Side-chain requirements of a minibinder for a BLUF domain-containing protein

The target, a BLUF domain-containing protein from Pseudomonadota, has the sequence: MDETRQRIQLVRLLYVSRAVGPQTTAVTDSILSVAQSANRQRGITGVLCQGQGLYLQVLEGERGVINALYNRITQDRRHQDVQLLLLEEISQRRYADWAMAHVLLADDDPMVQLHHPEFDPYSAPGASVLKMVADLVAKGERIRKTSV

The starting minibinder has the sequence: SEEEIKKEFIELAKEMKEAPKNLDYDKGREELILEIIDFFFDEALKNLSVEERKKILESLKEGLEEDPEPVFQLMMIAMPQ

The site centres on the target helix bearing Ser30, Ile31, Val34 and Ala38, flanked by the Val20–Pro22 loop, the strand residues Leu48 and Tyr55, and a polar patch around Arg72 and Asp76. The binder meets it with helices 2, 3 and 4 and its tail. All structures and effects on binding described here are computed, not measured. Each mutant is compared with the template, the best design up to that point.

1. The first mutant has methionine in place of Ile56, which lies against target Ser30 and Val34, and glutamine in place of Glu69, which grazes target Val20. Scoring the pair suggests much poorer binding, and the template is kept. No reliable complex emerges; a flexible methionine may fill the space less well than branched isoleucine, although the lost charge could also matter.

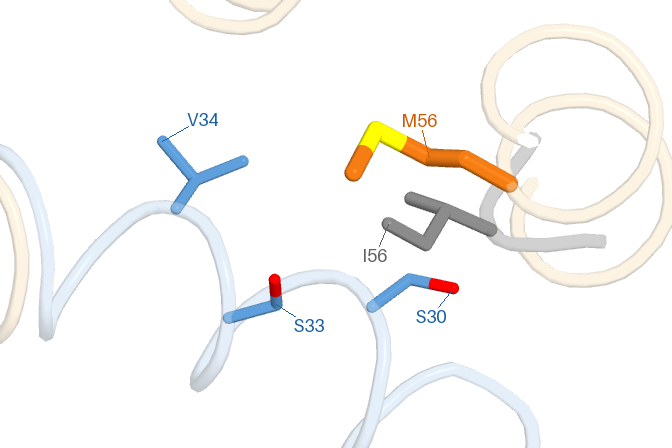
Methionine in place of Ile56 near target Ser30, Ser33 and Val34, with the old side chain gray, the new one orange and target residues blue. In every panel, a dashed line is a polar contact in that particular model; the discussion ignores those that don't recur across predictions.

2. Glutamate goes in place of Asp67, a loop residue touching target Pro22, and isoleucine in place of Val71, which brushes target Val27 and Ile31. In this variant, the predicted hold on the target is far weaker, so neither mutation is retained. Each adds only one carbon, yet the binder's placement becomes uncertain, and the contacts do not say why.

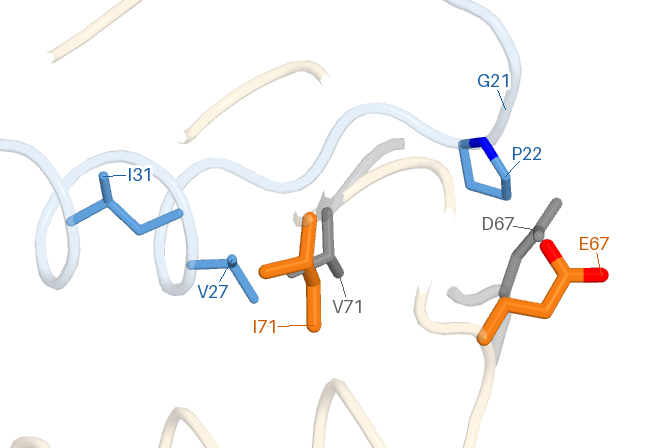
Isoleucine in place of Val71 and glutamate in place of Asp67, with target Gly21, Pro22, Val27 and Ile31.

3. Leucine stands in place of Ala44, which faces target Val34, and isoleucine in place of Pro70, which rests on target Val20 and Gly21. According to the prediction, the binder becomes much worse at holding the target, and the template stays. No dependable arrangement is found. Leucine may crowd Val34, or the start of helix 4 may need proline's rigidity.

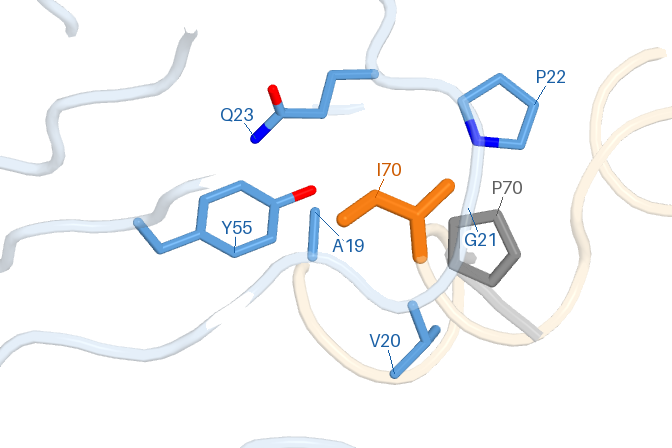
Isoleucine in place of Pro70, overlaid on the template's pose, beside target Val20, Gly21 and Pro22.

4. This mutant has leucine in place of Phe39, which contacts target Ala38, and serine in place of Ala78, which lightly meets target Ile31, Leu32, Ala35 and Asn39. For binding, the pair is predicted to be strongly detrimental and is dropped. Leu39 shifts to target Val34 and Ser78 makes a backbone hydrogen bond to target Asn39, while binder Arg29, Leu32 and Ile36 lose contacts with target Asp76 and Arg72. A smaller residue 39 may unseat helix 2, and a hydroxyl may suit the largely nonpolar surroundings of position 78 poorly.

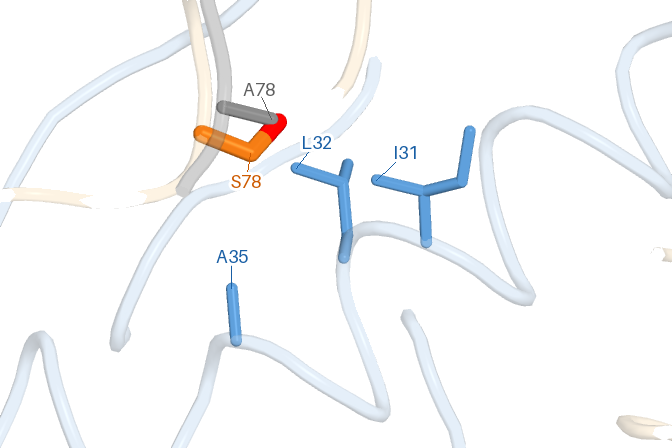
Serine in place of Ala78, with target Ile31, Leu32 and Ala35.

5. Tryptophan in place of Leu45 accompanies threonine in place of Ile56; both original residues touch target Val34, and Ile56 also meets Ser30. Scoring these mutations suggests far poorer binding, leaving the template unchanged. Trp45 makes no lasting contact, Thr56 keeps only Ser30, and helix 2 again loses contacts with target Arg72 and Asp76. A new salt bridge from binder Glu69 to target Arg78 apparently cannot offset the lost nonpolar cover over Val34.

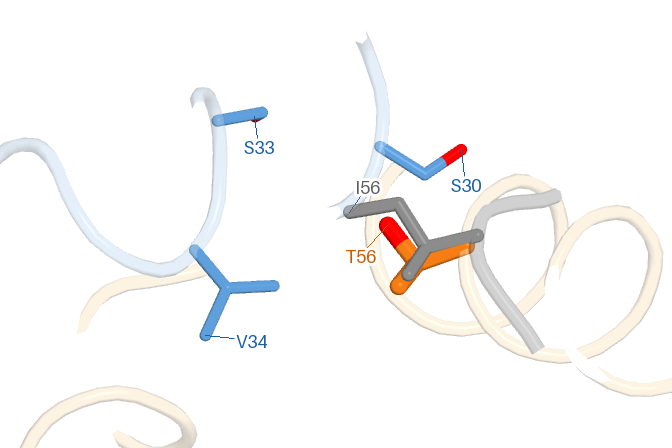
Threonine in place of Ile56, with target Ser30, Ser33 and Val34.

6. Glutamate in place of Lys21 and methionine in place of Leu23 alter loop residues clear of the target, while tyrosine in place of Phe39 alters the partner of target Ala38. In this variant, the modelled hold is much weaker, and the template stands. None of the new residues engages the target, and the same helix 2 contacts disappear. Since leucine also gives up Ala38, phenylalanine may fit best here, though neither substitution is tested alone.

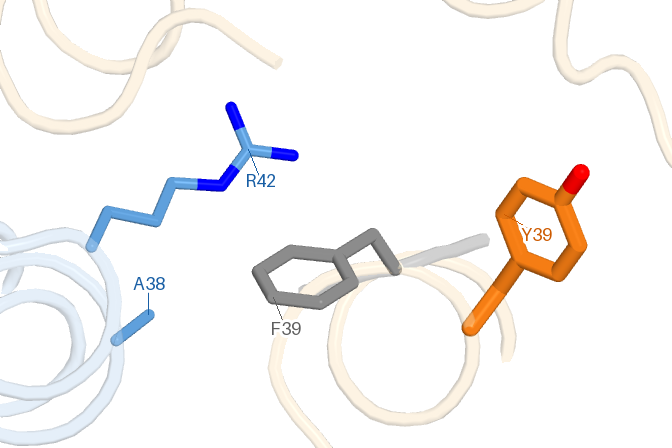
Tyrosine in place of Phe39, with target Ala38 and Arg42.

7. The mutant carries tyrosine in place of Phe40, histidine in place of Ile77 and threonine in place of Pro80. The originals contact, respectively, target Val34; Leu48 and Tyr55; and Ala38, Asn39 and Arg42. According to the prediction, the binder is far worse at holding the target, and all three are discarded. The complex cannot be modelled with assurance, plausibly because each mutation brings a polar group into a nonpolar contact.

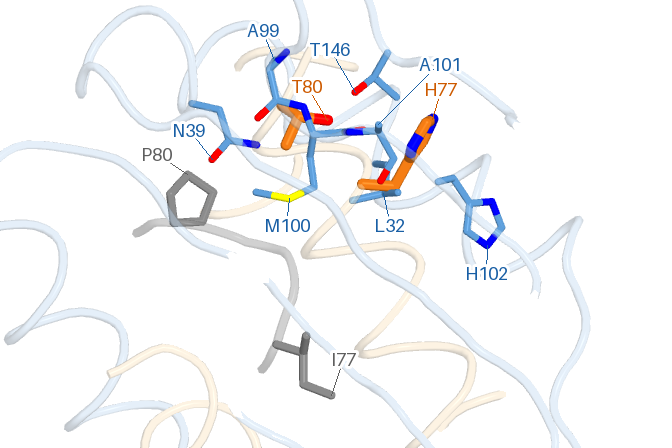
Threonine in place of Pro80 and histidine in place of Ile77, overlaid on the template's pose, with target residues including Leu32, Asn39 and Met100.

8. Glutamate goes in place of Ile36, which leans on target Arg72, tyrosine in place of Ile56, beside target Ser30 and Val34, and leucine in place of Ile77, beside target Leu48 and Tyr55. For binding, the combination is computed to be very detrimental and is not kept. No trustworthy pose results, although glutamate could in principle pair with arginine. Shape may matter at both 56 and 77, but the effects cannot be separated.

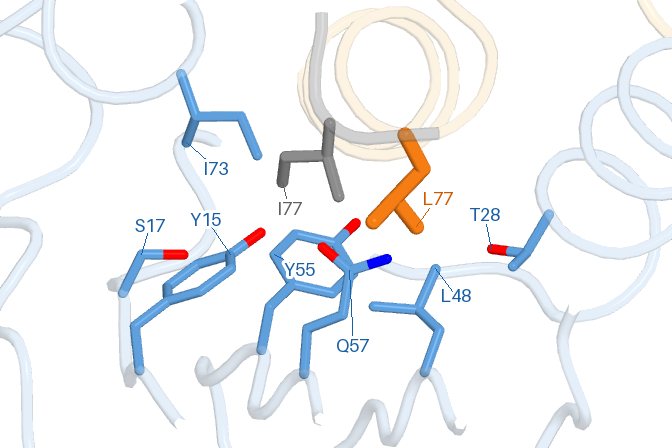
Leucine in place of Ile77, overlaid on the template's pose, with target residues including Leu48, Tyr55 and Ile73.

9. Arginine in place of Ile56, over target Ser30 and Val34, is paired with isoleucine in place of Leu74, which touches target Val27, Thr28 and Tyr55. Scoring the pair suggests much poorer binding, and the template remains. The binding mode is again unresolved. Flexible, polar, aromatic and charged replacements of Ile56 all accompany large predicted losses, which suggests a need for a compact branched hydrocarbon, although each comes with other mutations.

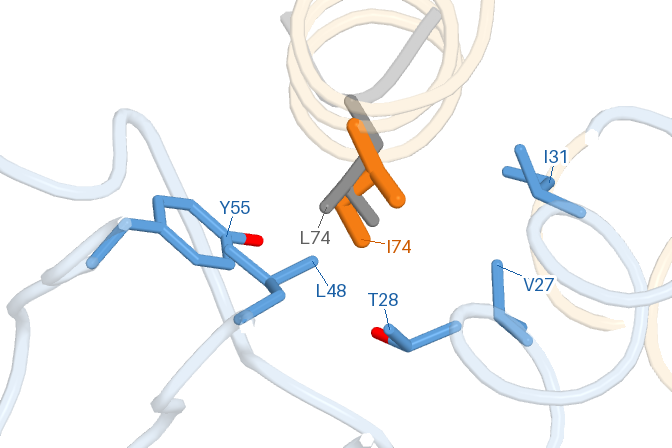
Isoleucine in place of Leu74, with target Val27, Thr28, Ile31, Leu48 and Tyr55.

10. Glycine stands in place of Asn22, a loop residue off the interface, and glutamate in place of Asn47, which grazes target Ser37 from the end of helix 2. In this variant, the predicted hold is stronger, and it becomes the template. Gly22 stays off the target and Glu47 still meets Ser37 only lightly, so the contacts do not explain the gain. Glycine might ease a turn in the binder's loop.

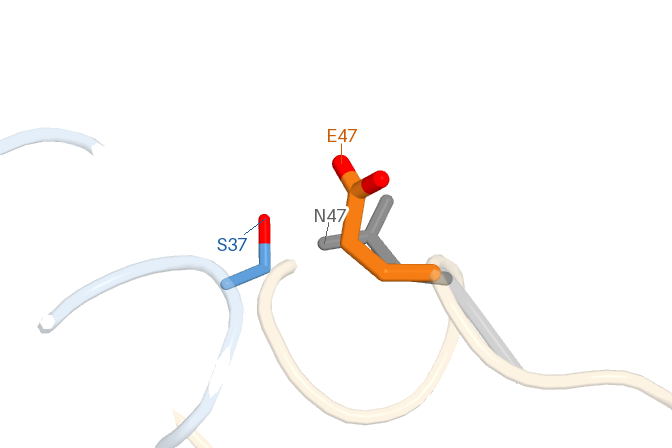
Glutamate in place of Asn47, with target Ser37.

11. This mutant has phenylalanine in place of Glu43, which has no regular target partner; asparagine in place of Ser59, which hydrogen-bonds to target Ser30 and the Ala26 backbone; and leucine in place of Ala78, in slight contact with target Ile31, Leu32, Ala35 and Asn39. According to the prediction, the binder holds the target better, and all three mutations enter the template. Phe43 stays off the interface, while Asn59 keeps the Ser30 bond and rests against Ala26. Leu78 reaches target Ile31, Leu32 and Leu48, and binder Glu66, Asp67 and Pro70 gain contact with target Pro22. Filling the hydrophobic recess at position 78 is a likely contributor, consistent with the serine mutant, but is not isolated.

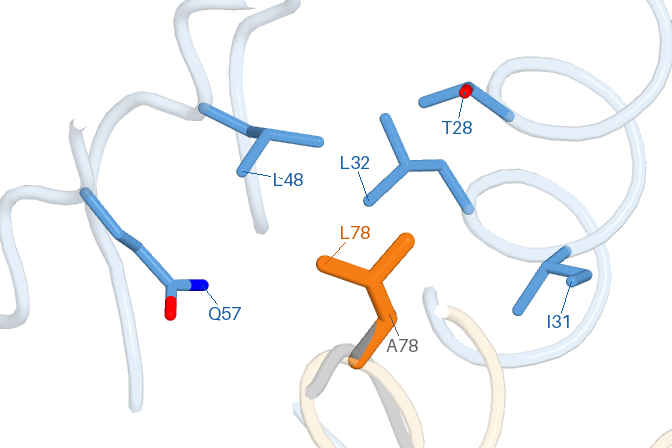
Leucine in place of Ala78, with target Thr28, Ile31, Leu32, Leu48 and Gln57.

12. Threonine goes in place of Glu18, which brushes target Arg78, isoleucine in place of Glu66, against target Pro22, and phenylalanine in place of Gln73. That glutamine hydrogen-bonds to the backbone of target Arg18 and Val20 and touches Ala19, Tyr55 and His79. For binding, the set is predicted to be roughly neutral, and the template is retained. Thr18 and Ile66 keep the old contacts, whereas Phe73 loses the hydrogen bonds but still lies against Tyr55 and His79. Aromatic packing may repay that loss.

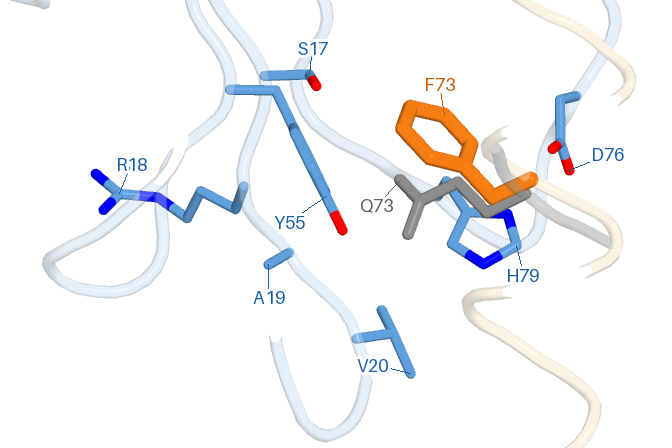
Phenylalanine in place of Gln73, with target residues including Arg18, Val20, Tyr55 and His79.

13. Phenylalanine in place of Leu32, which contacts target Arg72, joins methionine in place of Leu48, against target Val34, and glutamate in place of Gln73, the partner of the target's Arg18 and Val20 backbone. Scoring this mutant suggests far poorer binding, and it is set aside. Phe32 leaves Arg72, Met48 touches Ser33 as well as Val34, and binder Leu45 loses Val34. Glu73 retains the Val20 bond but not that to Arg18. As the phenylalanine mutant tolerates losing both, an enclosed charge or the other mutations seem likelier causes.

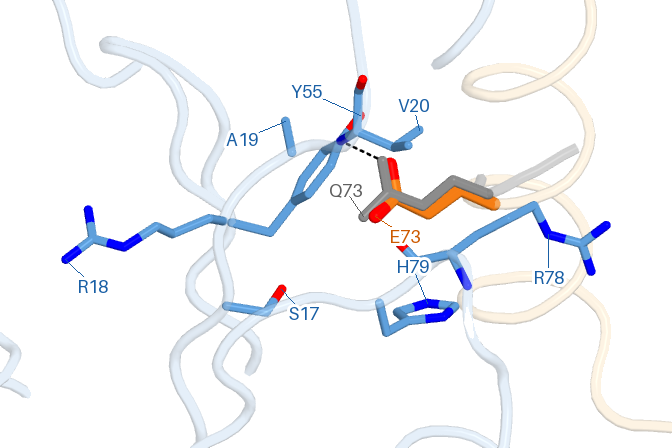
Glutamate in place of Gln73, with target residues including Arg18, Val20, Tyr55 and His79.

14. Glutamate stands in place of Lys17, which grazes target Arg78, and arginine in place of Glu66, the neighbour of target Pro22. In this variant, the computed hold is much weaker, so the template stays. Glu17 forms no pair with Arg78, Arg66 trades Pro22 for a faint contact with Thr24, and binder Met16 loses its backbone hydrogen bond to Arg78. Because the isoleucine mutant tolerates an uncharged residue 66, losing that acid alone is an unlikely explanation.

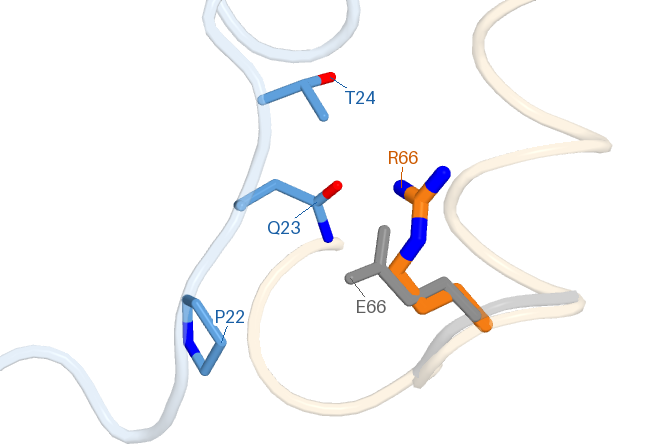
Arginine in place of Glu66, with target Pro22, Gln23 and Thr24.

15. The mutant has phenylalanine in place of Arg29, which forms a salt bridge with target Asp76 but lies near the like-charged Arg78, and glutamine in place of Leu60, which covers target Ile31. According to the prediction, the binder is much worse at holding the target, and both are rejected. No convincing complex forms. Any relief of repulsion is probably outweighed by the lost salt bridge, the amide placed against Ile31, or both.

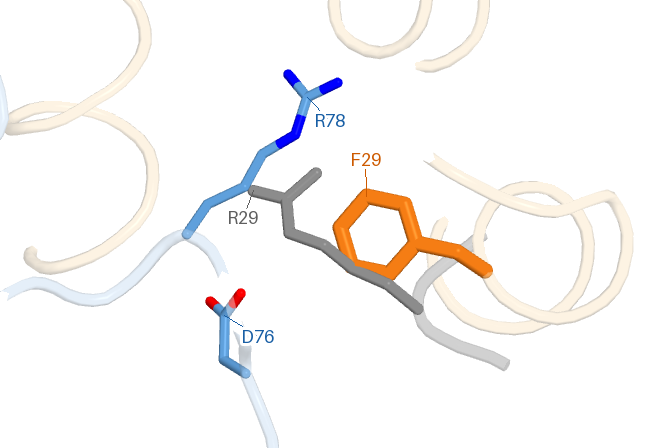
Phenylalanine in place of Arg29, overlaid on the template's pose, with target Asp76 and Arg78.

16. Serine goes in place of Ile36, now only lightly touching target Arg72, and tyrosine in place of Leu45, against target Val34. For binding, the pair is expected to be strongly detrimental, and the template is unchanged. Ser36 gains a hydrogen bond to Arg72, but Tyr45, like tryptophan earlier, loses Val34. Large rings seem ill suited to position 45, and polar residues at 36 may weaken the binder's own packing.

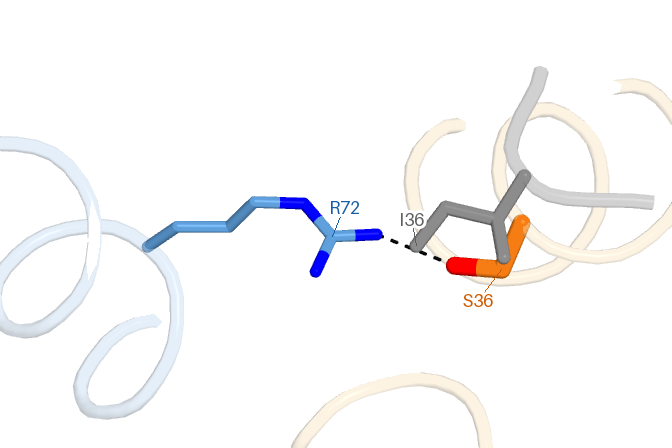
Serine in place of Ile36, with target Arg72.

The best design overall is mutant 11, which carries Gly22, Phe43, Glu47, Asn59 and Leu78. It is predicted to bind better than the starting design, through a confidently modelled interface in which Glu47 hydrogen-bonds to target Ser37.

Its sequence is: SEEEIKKEFIELAKEMKEAPKGLDYDKGREELILEIIDFFFDFALKELSVEERKKILENLKEGLEEDPEPVFQLMMILMPQ

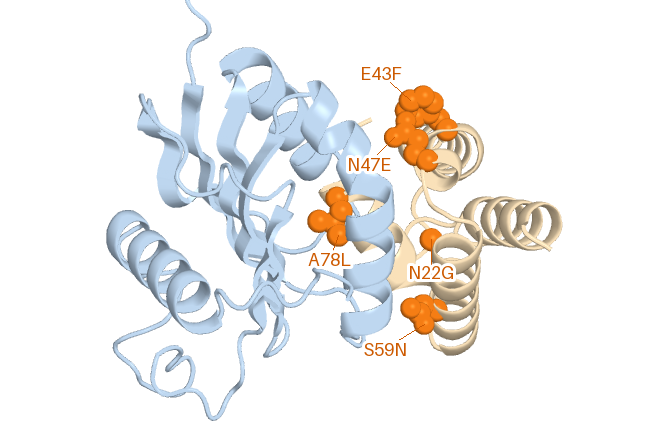
The whole final complex, with the target pale blue, the binder pale orange and side chains that differ from the start as orange spheres.

The predictions favor closely fitted nonpolar cover for target Ile31 and Val34, supplied by binder Phe40, Ala44, Leu45, Leu48, Ile56 and Leu60, with Phe39 against target Ala38. On helix 4 they favor aliphatic Leu74 and Ile77 against target Tyr55, and Leu78 in the recess formed by target Ile31, Leu32 and Leu48. At the edges, the favored design pairs binder Arg29 with target Asp76, Asn59 with target Ser30 and the tail backbone with target Arg72, and keeps Pro70 and Pro80. Binder position 73 appears to accept glutamine or phenylalanine, and position 66 glutamate or isoleucine. The predictions disfavor replacing Ile56 or Phe39, large rings at 45, polar groups in the hydrophobic contacts, and possibly an acid at 73 or arginine at 66. Since every mutant combines mutations, these preferences remain inferences.